Side-chain variants of a minibinder against a RimI-like acetylase

The target is the ribosomal protein S18 acetylase RimI-like enzyme from Paenibacillaceae.

Target sequence: MIIPLSLEDTGVVEQIWSLQHTAYRLEALAVGLTEYPPLPETFDSIRNSDELFYGQLSDDGELIGAIATVTEPVNGELEITRLMVHSDHLRQGIGTALVQYVLDSHAHITKFVVTAGISNTPAVALYKRHGFVPCEVVSYVAGTQLTLFRLNR

Starting binder sequence: QKYLNFSLEGKSISEAMRLIKEVVDTALEELSNLSKSEEEAKKIVEEFYEEVKEAPFPRQIRMNLRLALFLDLQQWREAKAEAEAQ

All structures and effects on binding below are a computer model's predictions, presumably reasonable but never measured.

1. The first round applies M17F to the starting design, the initial baseline. In binder helix 1, M17 rests against target strand residues V138 and L148. The mutation is predicted to leave the stability of the complex about the same, and the baseline stands. The ring keeps both contacts and adds target E136, V137, L146 and T147, so touching more surface need not bring a gain.

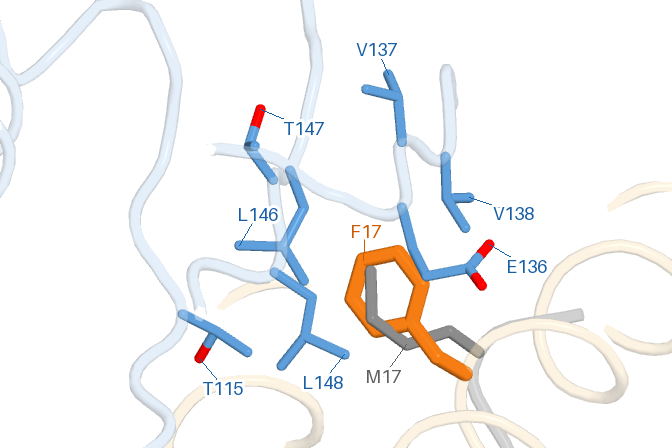
M17F is shown with target T115, E136, V137, V138, L146, T147 and L148, with the old side chain gray, the new one orange and the target's residues blue. The close-ups each come from a single predicted structure, whose polar contacts are dashed; the text counts only contacts that most of the models share.

2. A68I enlarges a helix 3 alanine that only grazes target Y140 and T144. Predicted stability hardly moves, so alanine stays. Isoleucine packs against both residues, but binder L65 loses its contact with Y140, suggesting that one contact is traded for another.

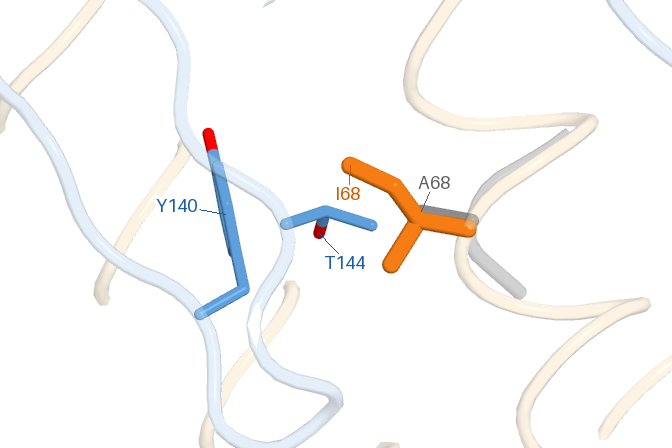
A68I is shown with target Y140 and T144.

3. L65M replaces the helix 3 leucine that leans on target Y140. It is predicted neither to stabilize nor to destabilize the complex, and is set aside. Methionine finds no lasting contact with the target, which implies that the leucine's contact contributes little.

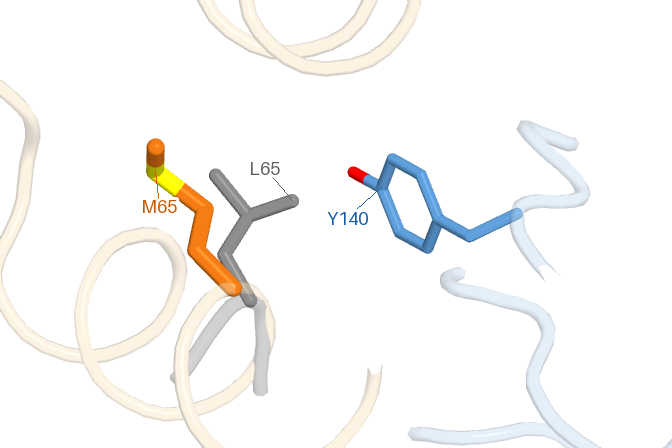
L65M appears beside target Y140.

4. L67R alters a helix 3 leucine nestled among target Y24, E27, A28 and L33. The mutation is predicted to destabilize the complex, and leucine is retained. The variant cannot be placed reliably on the target, so its contacts are unknown. A long, charged side chain probably suits this largely nonpolar patch poorly, despite the nearby glutamate.

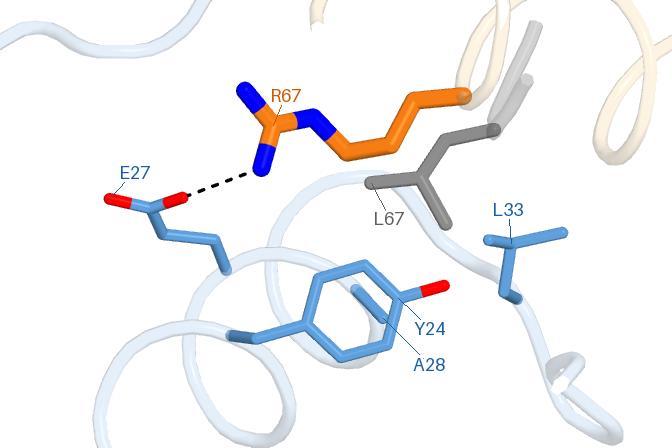
L67R is drawn with target Y24, E27, A28 and L33.

5. R59K changes a helix 3 arginine that forms a salt bridge with target E41 while lying against the similarly charged target R82. The modelled complex is about as stable as before, and the baseline holds. Lysine reproduces these interactions, so either positive residue seems adequate, although binder M63 loses touch with target Y24 and P40.

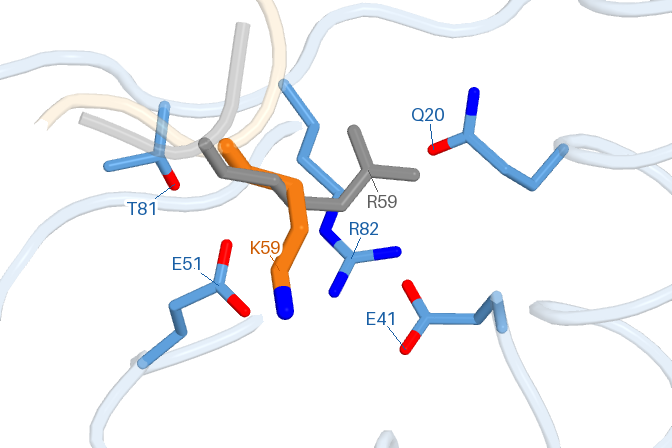
R59K is shown with target Q20, E41, E51, T81 and R82.

6. L65F puts an aromatic ring where the helix 3 leucine meets target Y140. No appreciable change in stability is predicted, and leucine stays. Phenylalanine preserves the contact. Since keeping it here and losing it with methionine give similar outcomes, this position appears tolerant.

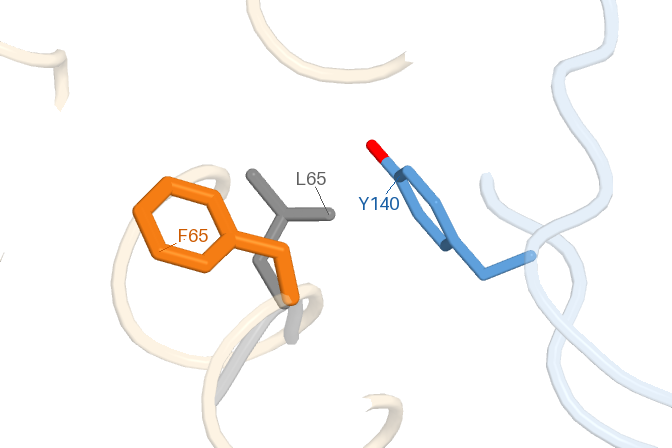
L65F appears next to target Y140.

7. L67V shortens the helix 3 side chain that touches target Y24, E27, A28 and L33. The predicted effect on the complex is neutral, and the mutation is not kept. Valine packs only against Y24, while binder K21 gains a hydrogen bond to the backbone of target S139. Taken with L67R, this suggests that nonpolar character matters more here than filling the whole patch.

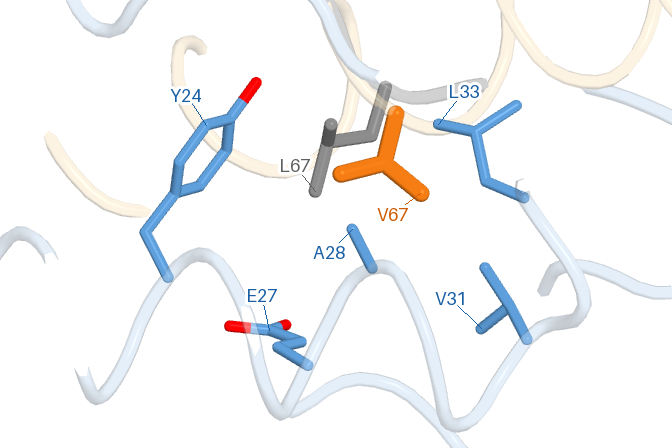
L67V is drawn with target Y24, E27, A28, V31 and L33.

8. R66T replaces a helix 3 arginine that lies against target loop residues P37 and P40 and hydrogen-bonds to the backbone of P38. The mutation is predicted to stabilize the complex greatly, and this variant becomes the baseline. Threonine packs against target Y24 and P40. Binder Y49 now reaches target P38, binder K21 meets target Y140, and binder R59 hydrogen-bonds to the backbone of target T81, though binder L67 loses target L33. A compact, uncharged residue may let the helix settle against the proline-rich loop, outweighing the arginine's lost hydrogen bond.

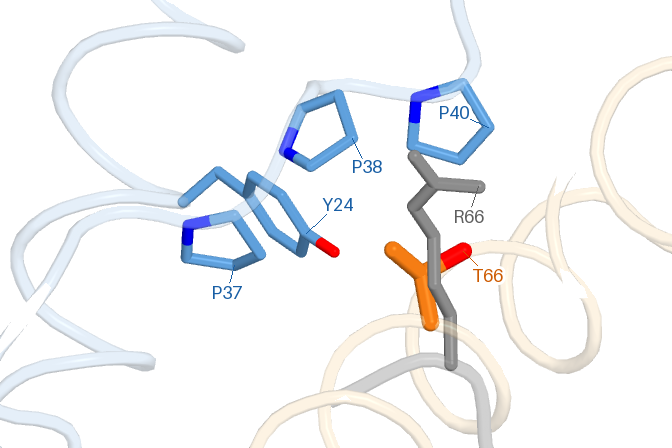
R66T is shown with target Y24, P37, P38 and P40.

9. M63S trims a helix 3 methionine that now spans target Q20, Y24, L39 and P40. Predicted stability stays level with the baseline, which keeps methionine. Serine retains only Y24, but binder R62 gains a salt bridge with target E41, and binder T66 reaches target P37. These additions may offset the lost packing.

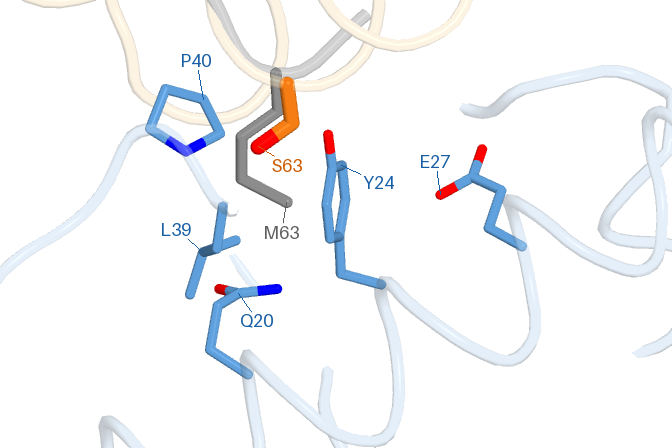
M63S is drawn with target Q20, Y24, E27, L39 and P40.

10. R62L exchanges a helix 3 arginine that touches target P40 and hydrogen-bonds to its backbone. A more stable complex is predicted, so R62L joins R66T in the baseline. Leucine keeps the packing against P40. Binder R59 takes over the backbone hydrogen bond, giving up its bonds to target Q20 and T81. The proline ring probably favors a nonpolar neighbor, particularly when another residue can satisfy its backbone.

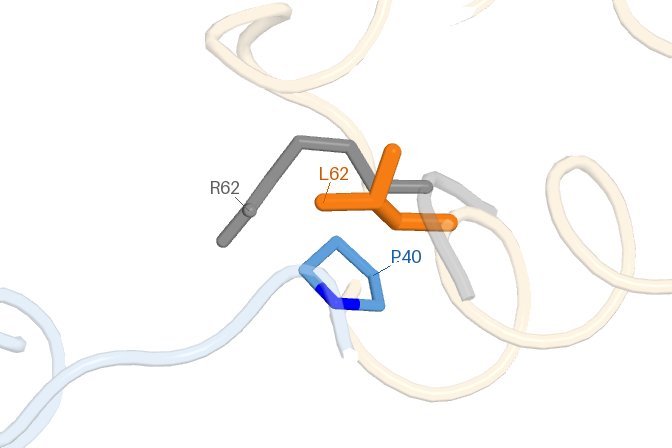
R62L appears beside target P40.

11. Q74M replaces a helix 3 glutamine that rests on target L33 and hydrogen-bonds to the backbone of G32 and T34 and to the T34 side chain. This is predicted to destabilize the complex, and glutamine remains. Methionine merely brushes L33. Lacking an amide, it cannot reproduce the hydrogen bonds, which likely fasten this end of the helix to the target loop.

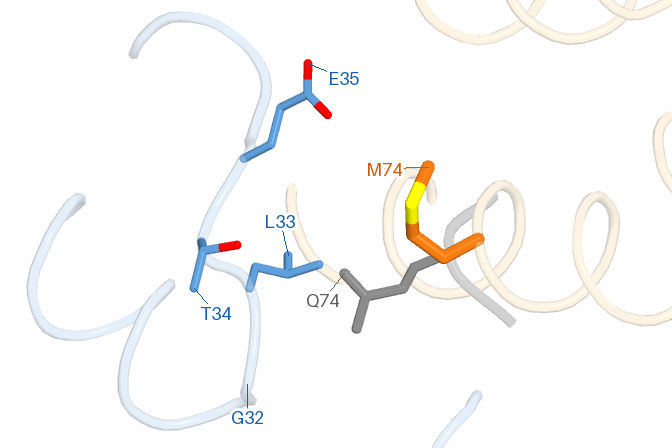
Q74M is shown with target G32, L33, T34 and E35.

12. F70W enlarges the helix 3 ring that sits on target P37 and P38. The complex is predicted to lose stability, so the baseline is unchanged. Tryptophan keeps both prolines and adds target L33, while binder T66 shifts from target P40 to P37. The extra bulk may disturb the seating of the helix, but the contacts give no clear explanation.

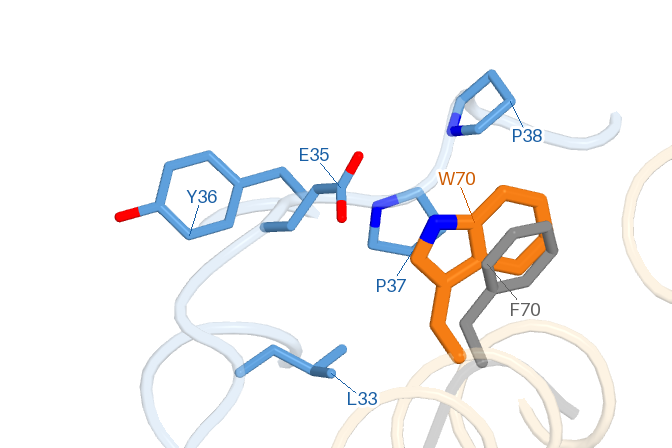
F70W is drawn with target L33, E35, Y36, P37 and P38.

13. M17I introduces a branched side chain in helix 1, where methionine now touches target V138, L146 and L148. It is predicted to destabilize the complex and is dropped. Isoleucine keeps V138 and L146 but misses L148, and binder V24 loses target Y140. Methionine and phenylalanine both extend to L148, so reach may be what this position needs.

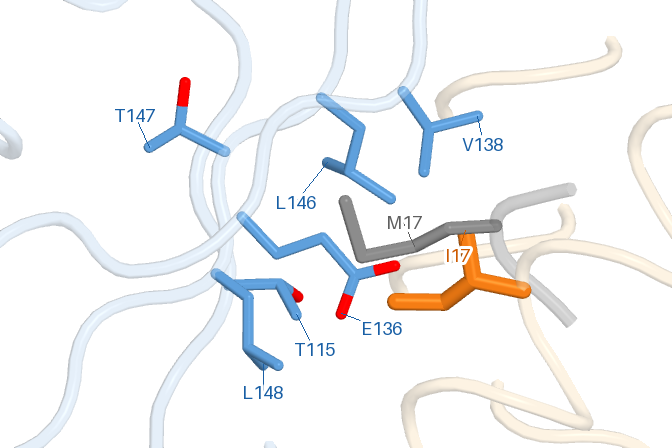
M17I is shown with target T115, E136, V138, L146, T147 and L148.

14. D72V changes a helix 3 aspartate in glancing contact with target V141. The mutation is predicted to stabilize the complex and enters the baseline. Valine touches V141 just as lightly, so contacts do not explain the gain. Removing a charge beside a nonpolar residue may lower the cost of shedding water.

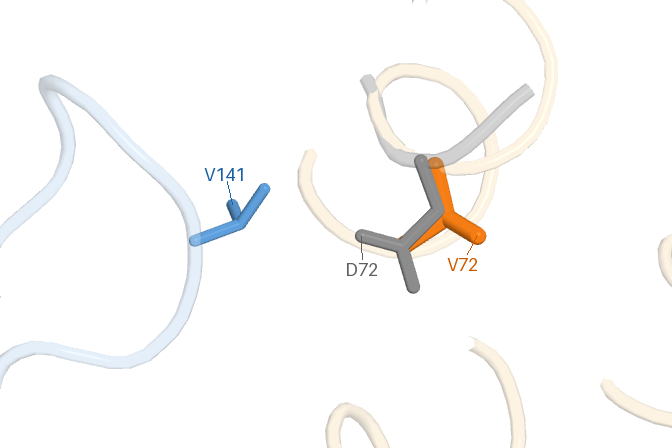
D72V appears next to target V141.

15. L71F replaces a helix 3 leucine lodged among target V31, L33 and V141. Computed stability is essentially unchanged, and leucine is kept. Phenylalanine holds L33 and V141 but loses V31, suggesting that the site accepts a ring without profiting from it.

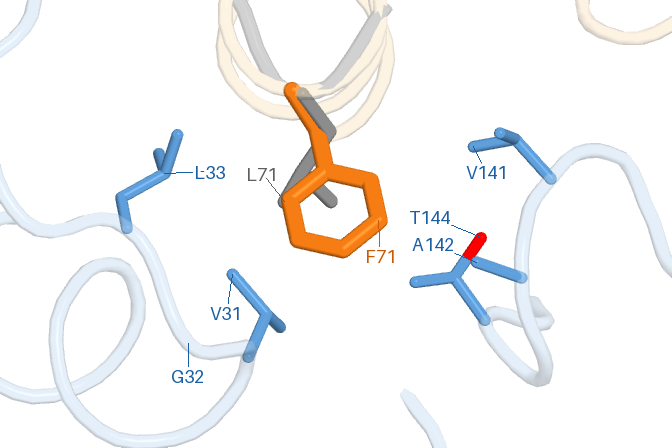
L71F is drawn with target V31, G32, L33, V141, A142 and T144.

16. I61V shortens a helix 3 isoleucine that now only skims target L146. The complex is predicted to be about equally stable, and the baseline stands. Valine also skims L146, while binder N64 gains a hydrogen bond to target Y140 and binder L71 loses target V141. The position is probably too peripheral for one carbon to matter.

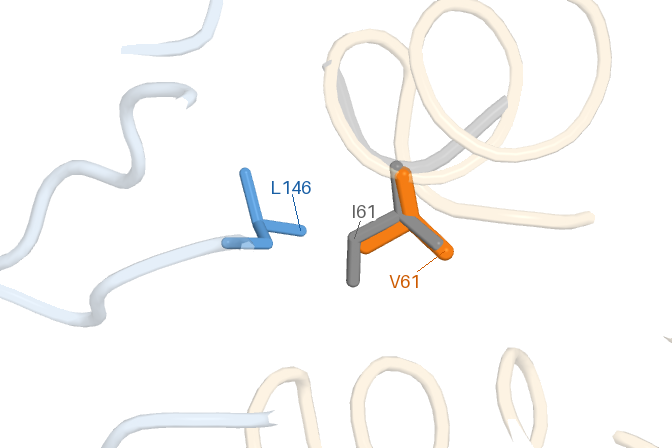
I61V appears beside target L146.

The best design overall carries R62L/R66T/D72V and is predicted to form a far more stable complex than the starting design does.

Final binder sequence: QKYLNFSLEGKSISEAMRLIKEVVDTALEELSNLSKSEEEAKKIVEEFYEEVKEAPFPRQILMNLTLALFLVLQQWREAKAEAEAQ

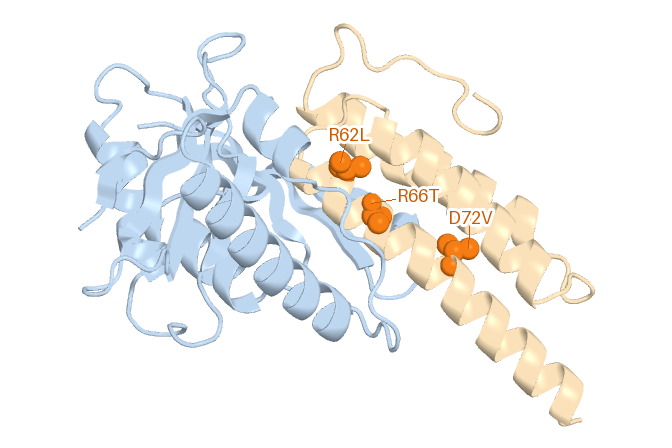
The whole final complex is shown with the target pale blue, the binder pale orange and the side chains of R62L/R66T/D72V as orange spheres.

The predictions favor a binder whose helix 3 meets the target's proline-rich loop with uncharged side chains: above all a compact threonine at 66, with leucine at 62 and phenylalanine at 70. They also favor nonpolar residues at binder positions 67, 71 and 72, and a glutamine at 74 to hydrogen-bond with target G32 and T34. Either arginine or lysine at 59 pairs with target E41. On helix 1, position 17 is best served by a nonpolar side chain long enough to reach target L148. The choices to avoid in the binder are arginine at 62, 66 or 67, aspartate at 72, tryptophan at 70, methionine at 74 and isoleucine at 17. Extra bulk at 65, 68 or 71 brings no predicted benefit.